Interviewer: The target is a cupin domain-containing protein from Halobacteria, and this chain may be one domain of it. Its sequence is MSDEPNEAREPRESHTSRIVRPADDWTGESDDGSRWKRLAQLAGGDRLGCTLEELLPGHDPLPYHYHTANEEAMYVLDGRGTLRTPAGEAEVRAGDYVSFPVGEDGAHTVENASQTPLRYLAVSTMIEPDVVVYPDEETLCVNVGAAPGRPRGEFTLRKSFSMRDGSDV
The binder is a 73-residue minibinder, which starts as MKKKIERRERLLVKAIAVAAEMLQELGSPESLDEILERYARRFGRIMPKGSPGERTPENIERWMARAKERIAQ

Predicted structure:
């Protein structure tokens, strides 16, 4: 029995895996070079979503939408964005925080109509089930097994409906 | 105008009922009633403007009953 050296503190399994660093790989990238890092997923979060978004000038934004179960928010780290909400359009810039509550009042989309990258944290709850509403497309989308900040996977179920006539889409 | 609001409300209730069934399919131990009640109480304000989407006990009960009708079909 010669093990006193290795009764040293067992490494906390989760400590380094719960830290995401700037040098860690991006989770995904679009054709135009805009990219995202799903911080909460990488760090083992399962109830709070947090994604670092980097949108290059002219990137096609996510469609204007709101959630029926999840609250979302954004915090701008760098650059400028054009935010559309039910109140109209507004510029957002570094240091700004925007809340997107559940329901129509939280409807939003953000685009980068500027000349430099827009970087922000997209923050959310991860409550299931959730229905996402896309008012411009007149579409409802059910997602289960996924949430804002946690991508679809093997155990995701989805179903979408047209708000125009109720048909599956 | 009223037809559009009623259609949107009907379709939203359908989508929520489907969402509750799908959560059970993925293995939630909650009953459909529990999922629908949890959802409805949290999100009664999600009904289209012009509907009685306020989170009152009466509206929650009406919304729950409608979702259960859709599930039974």
What does the site on the target look like?

Designer: Much of it is greasy. Target strands present V131, L140, V142, V144, L157 and F161, and nearby loops add T68, A69, V102, P129 and M163. Polar spots sit around them: the acids D105, E128 and D168, plus exposed backbone. The binder lays two helices here. Helix 1 runs along the strands, helix 2 covers the T68 and P129 loops, and K49 follows in a loop. Everything said here about structure or binding is computed from models; no experiment has tested it.

Interviewer: Take E25D, L26M, Y39M and F43W together. What is the estimated effect on binding?

Designer: In the parent sequence, E25 and L26 on helix 1 lie against the target's L157, and L26 also meets V144 and F155. Y39 on helix 2 hydrogen-bonds to T68 and touches A69 and P129, while F43 has no steady contact. The candidate is predicted to impair binding, with a large loss, so the parent sequence stays. The model finds no pose it trusts, and with four substitutions at once, none can be singled out.

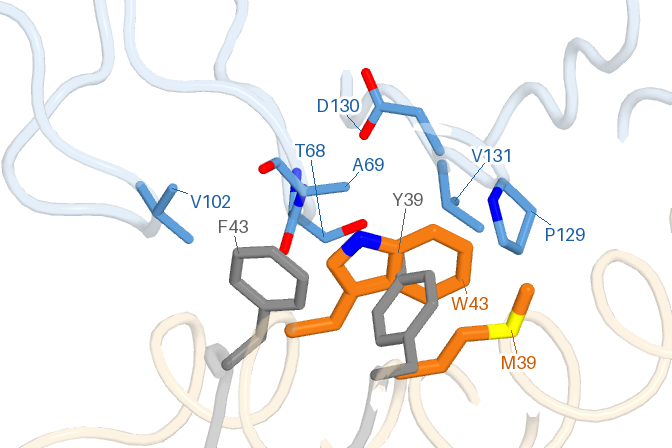
Y39M and F43W laid onto the earlier design's pose, with old side chains gray, new ones orange, and target residues T68, A69, V102, P129, D130 and V131 blue. Each close-up shows one of several predicted models, with close polar atoms joined by dashes; the discussion ignores those that don't recur across predictions.

Interviewer: Would the A15L, A19S, A20I, R45H variant be a stronger or a weaker candidate?

Designer: A15 touches the target's V131, L140 and F161, and A19 touches P129 and V142. A20 and R45 have only marginal contacts, with P129 and V102. It is predicted to be stronger, and becomes the parent sequence. L15 now reaches L140, V142 and F161, and H45 meets T68 and V102. The whole pose shifts, bringing F43 against P129. Leucine's larger greasy side chain plausibly suits that strand surface, but the four substitutions aren't separated.

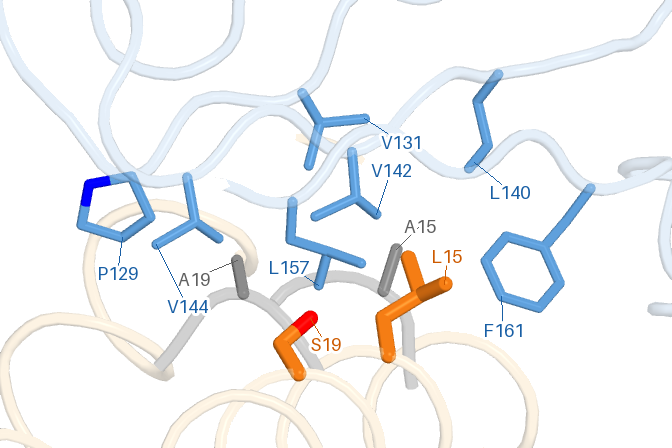
A15L and A19S beside target residues P129, V131, L140, V142, V144, L157 and F161.

Interviewer: Does the pair L15E and H45F make this a better binder?

Designer: L15 sits against the target's L140, V142 and F161, and H45 against T68 and V102. No, it's a much worse one by prediction, and the parent sequence is kept. No reliable pose emerges. Putting a negative charge among greasy residues is a likely cause, though H45F could contribute.

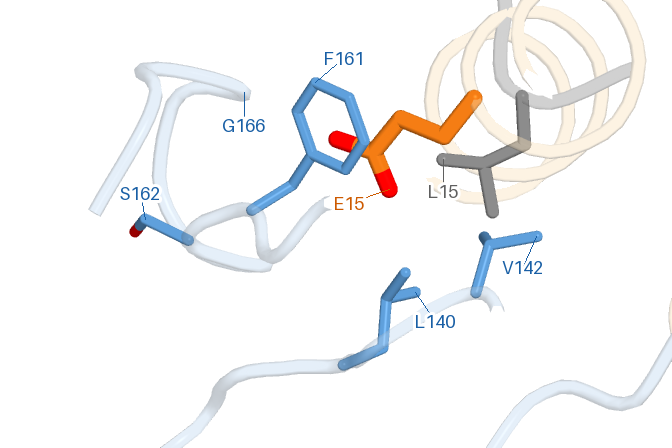
L15E beside target residues L140, V142, F161, S162 and G166.

Interviewer: So if I introduce S19T, does binding go down?

Designer: S19, on helix 1, only grazes the target's V142, V144 and L157. Binding is predicted to hold steady, and the parent sequence stays. T19 makes fuller contact with P129 and V142, and K14 gains a salt bridge with D168, but R42 on helix 2 loses its contacts with T68, A69 and I127. Those gains and losses may roughly cancel.

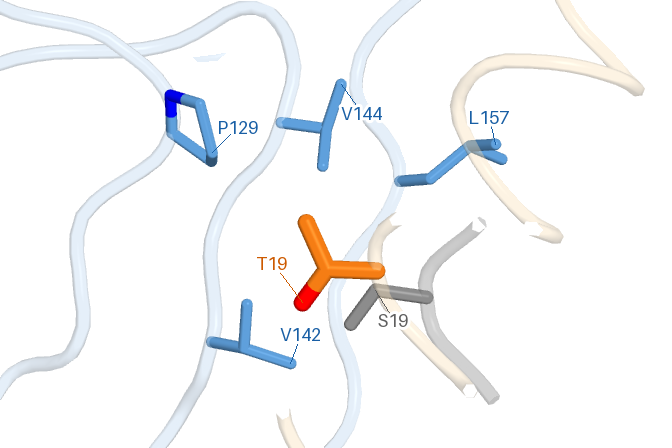
S19T beside target residues P129, V142, V144 and L157.

Interviewer: Estimate the effect of L11V with S19R: better, worse or unchanged?

Designer: L11 touches the target's M163, and S19 has the same light contacts as before. The pair is predicted to impair binding, and badly, so it isn't carried forward. The model has no dependable pose to offer. Arginine brings both bulk and charge to a spot next to greasy strands, which may be the trouble, but L11V is untested on its own.

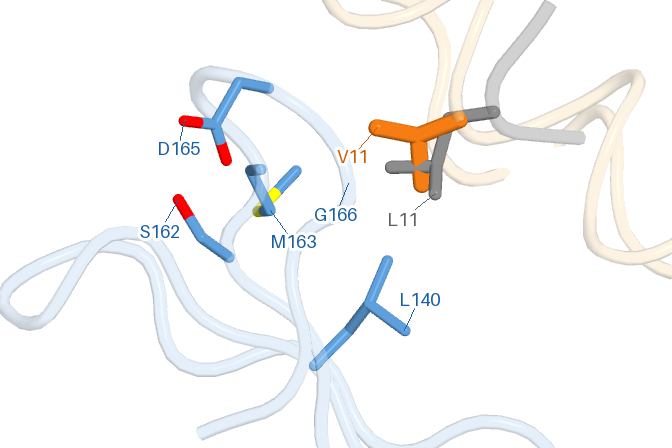
L11V beside target residues L140, S162, M163, D165 and G166.

Interviewer: Would F43R be a stronger or a weaker candidate?

Designer: In the parent sequence, F43 on helix 2 rests against the target's P129, V131 and V142. The variant is predicted to be far weaker, and the parent sequence stands. R43's side chain hydrogen-bonds to the backbone of P129, but the greasy contacts are gone. This is a single substitution, so the inference is fairly direct: one polar bond doesn't seem to make up for an aromatic ring in greasy surroundings.

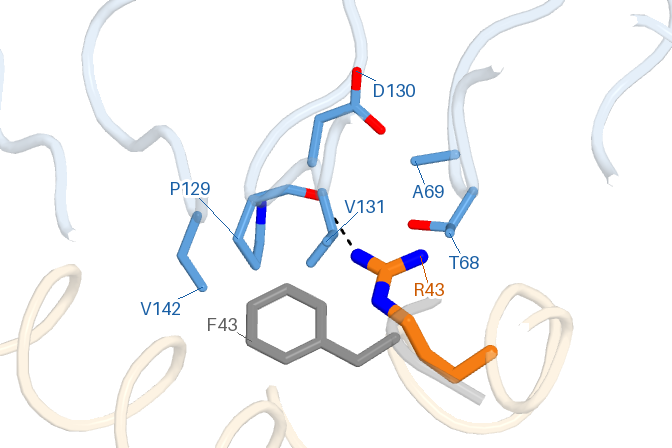
F43R beside target residues T68, A69, P129, D130, V131 and V142.

Interviewer: Does H45G make it a better binder?

Designer: H45 lies against the target's T68 and V102. It's no different, according to the prediction, and the parent sequence stays. G45 only skims Y66 and T68, while its neighbor I46 picks up V131. The histidine side chain seems to contribute little here.

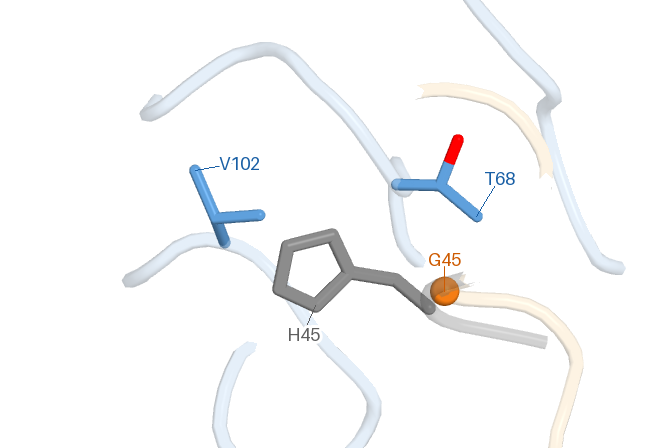
H45G beside target residues T68 and V102.

Interviewer: If I introduce K14Y, L15F, R42N and F43E together, does binding go down?

Designer: K14 touches the target's F161 and hydrogen-bonds to the backbone of G166. L15 and F43 hold their greasy contacts, and R42 bonds to T68 through its own backbone and to E128's backbone through its side chain. Yes, binding is predicted to drop a long way, and the parent sequence is retained. The pose can't be trusted. F43E puts a charge where F43R also fails, so it is a fair suspect, but not a proven one.

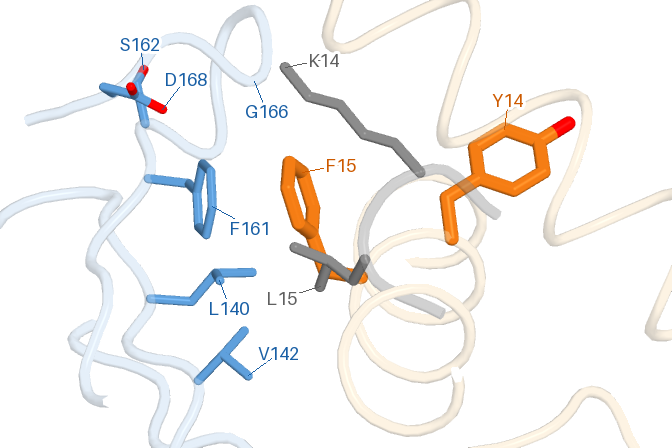
L15F and K14Y beside target residues L140, V142, F161, S162, G166 and D168.

Interviewer: And Y39W: what is the estimated effect there?

Designer: Since the pose shift, Y39 touches the target's P129 and V144 and no longer bonds to T68. The substitution is predicted to impair binding, by a plain margin, and is dropped. W39 keeps P129 but loses V144, and R42 loses T68, A69 and I127. The bulkier ring may be crowding helix 2.

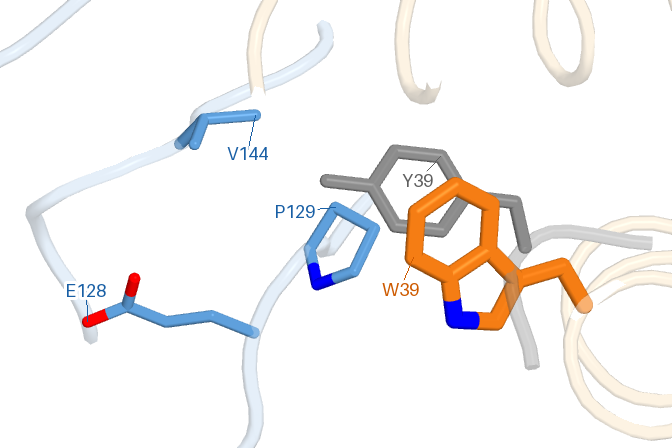
Y39W beside target residues E128, P129 and V144.

Interviewer: Would L11N with L26E be stronger or weaker?

Designer: L11 touches the target's M163, and L26 now has just a light brush with F155 and T156. It is predicted to be much weaker, so the parent sequence stays. No credible pose results. Both substitutions swap a greasy side chain for a polar or charged one, but which one does the damage is unknown.

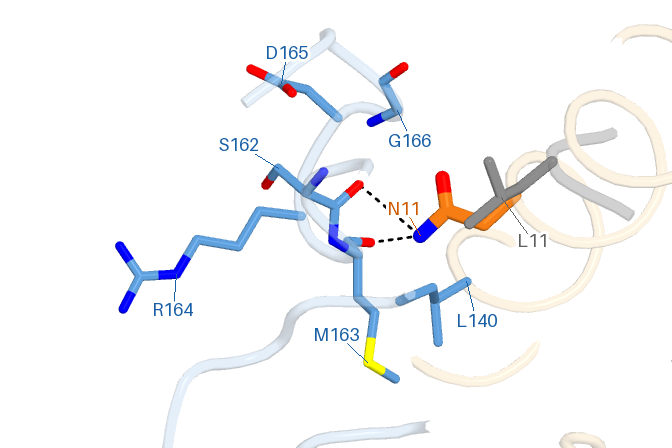
L11N beside target residues L140, S162, M163, R164, D165 and G166.

Interviewer: Do L11V, L15Y, L23F and I46L make a better binder?

Designer: All four start as greasy residues: L11 on the target's M163, L15 on L140, V142 and F161, L23 on V144 and F155, and I46 on L140. No, the prediction is a far worse binder, and the parent sequence is kept. Again the model can't place it confidently. The new side chains are mostly greasy too, so shape may matter as well as greasiness, but the contacts don't settle it.

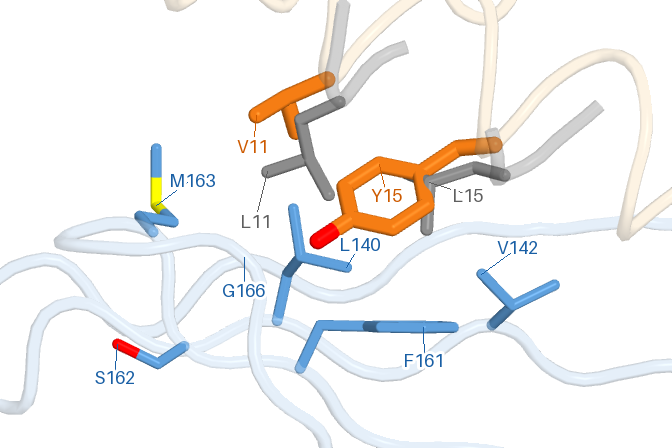
L15Y and L11V beside target residues L140, V142, F161, S162, M163 and G166.

Interviewer: If I introduce Y39K, does binding go down?

Designer: Y39 still lies against the target's P129 and V144. Yes, a large drop is predicted, and the parent sequence holds. No firm pose survives. Lysine's charge is a poor match for proline and valine, which probably accounts for at least part of it.

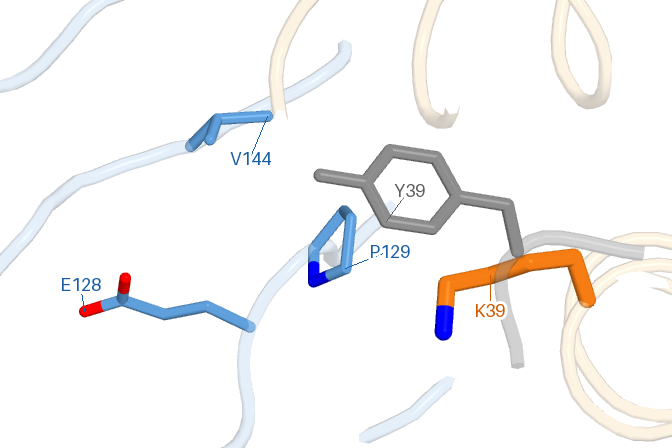
Y39K beside target residues E128, P129 and V144.

Interviewer: What is the estimate for R42N with I46L: better, worse or unchanged?

Designer: R42 bonds to the target's T68 through its backbone and to E128's backbone through its side chain, and also touches A69, I127 and P129. I46 touches L140. The pair is predicted to bind better, and becomes the parent sequence. N42 keeps the T68 bond, and its side chain now bonds to P129's backbone. L46 stays on L140. The contacts change so little that they don't really explain the gain, or say which substitution earns it.

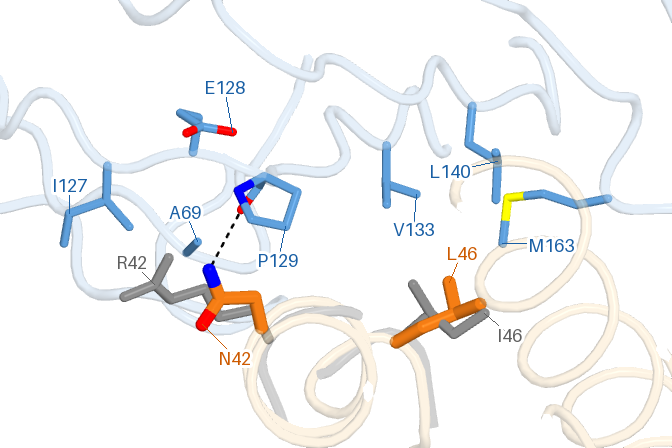
R42N and I46L beside target residues A69, I127, E128, P129, V133, L140 and M163.

Interviewer: Would H45L with K49R be stronger or weaker?

Designer: H45 touches the target's T68 and V102, and K49 forms a salt bridge with D105. It is predicted to be far weaker, and is not adopted. Yet L45 keeps both contacts and R49 keeps the salt bridge. The only losses are P29 from F155 and N42 from P129, which hardly explain so large a fall.

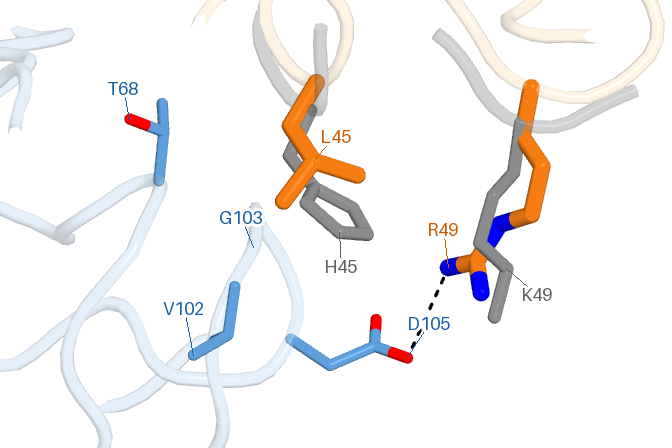
H45L and K49R beside target residues T68, V102, G103 and D105.

Interviewer: Does L26R make it a better binder?

Designer: L26, near the end of helix 1, lightly meets the target's F155 and T156. It's no different by prediction, so the parent sequence stays. R26's side chain hydrogen-bonds to T156's backbone, which may offset the lost greasy surface.

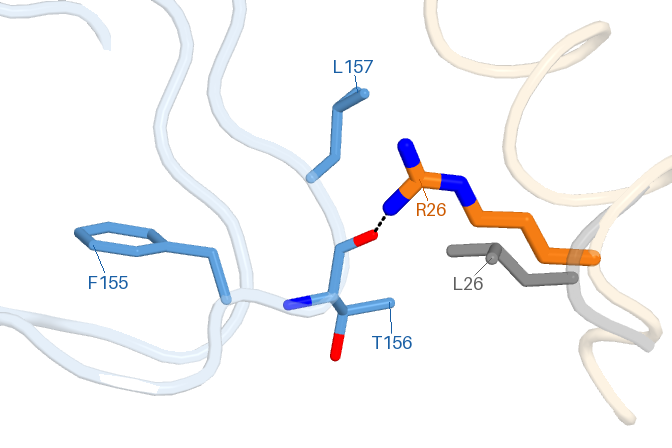
L26R beside target residues F155, T156 and L157.

Interviewer: If I introduce Y39A, does binding go down?

Designer: Y39 touches the target's P129 and V144. No, it is predicted to go up, and the substitution is carried forward. A39 itself just grazes P129. Elsewhere, L15 gains V131, V18 gains F161 and S19 gains P129, while R8, P29 and R38 each lose a contact. A smaller side chain may let helix 1 sit better on the strands, which also fits the poorer result with tryptophan.

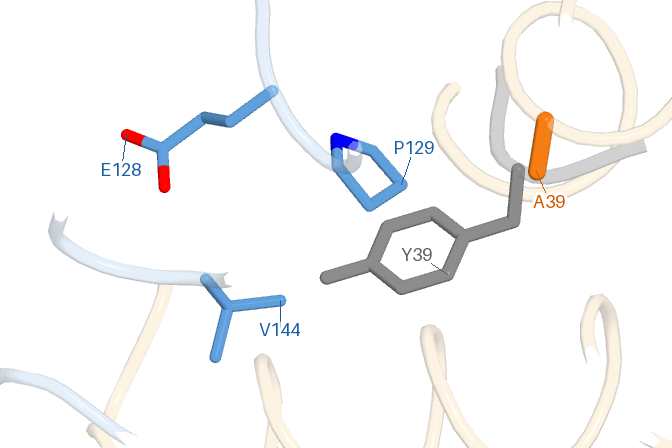
Y39A beside target residues E128, P129 and V144.

Interviewer: Which sequence is the overall best?

Designer: The last parent sequence, carrying A15L, A19S, A20I, Y39A, R42N, R45H and I46L. It is predicted to bind far better than the start, with a confident modelled interface: MKKKIERRERLLVKLIAVSIEMLQELGSPESLDEILERAARNFGHLMPKGSPGERTPENIERWMARAKERIAQ

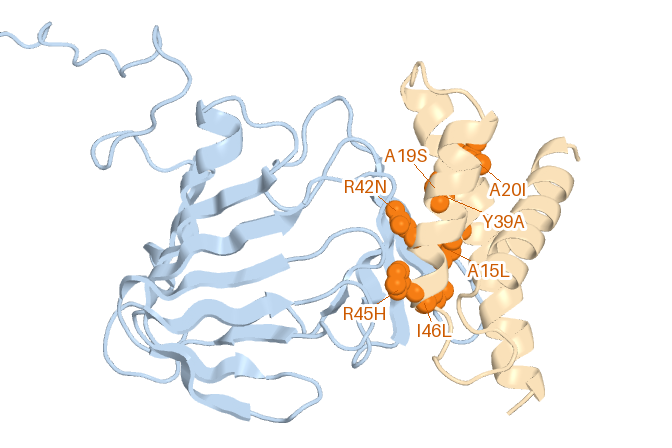
The whole final complex, with the target pale blue, the binder pale orange, and the side chains that differ from the start shown as orange spheres.

Interviewer: So what does this target want from a binder?

Designer: The predictions favor a greasy core on helix 1. L15 covers the target's V131, L140, V142 and F161, with M22 and L23 extending toward V144. Glutamate, phenylalanine and tyrosine at 15 all appear in failed candidates, though never alone. On helix 2, keep F43 against P129 and V131: arginine fails there by itself, and glutamate and tryptophan fail in company.

Position 39 favors something small. Alanine beats tyrosine, tryptophan is worse, and lysine is much worse. Position 19 accepts serine or threonine, while arginine appears only in a failed pair. Position 45 tolerates histidine or glycine, though leucine and phenylalanine there appear only in failed pairs, and 26 tolerates leucine or arginine. L11 is best left alone, since every candidate that changes it fails, always with other substitutions present.

For polar contacts, K14 to G166's backbone, R38 to E128's backbone and K49 to D105 are worth keeping, though their individual value is untested. Above all, the predictions favor keeping charge away from the greasy strands and P129, and avoiding bulk at 39.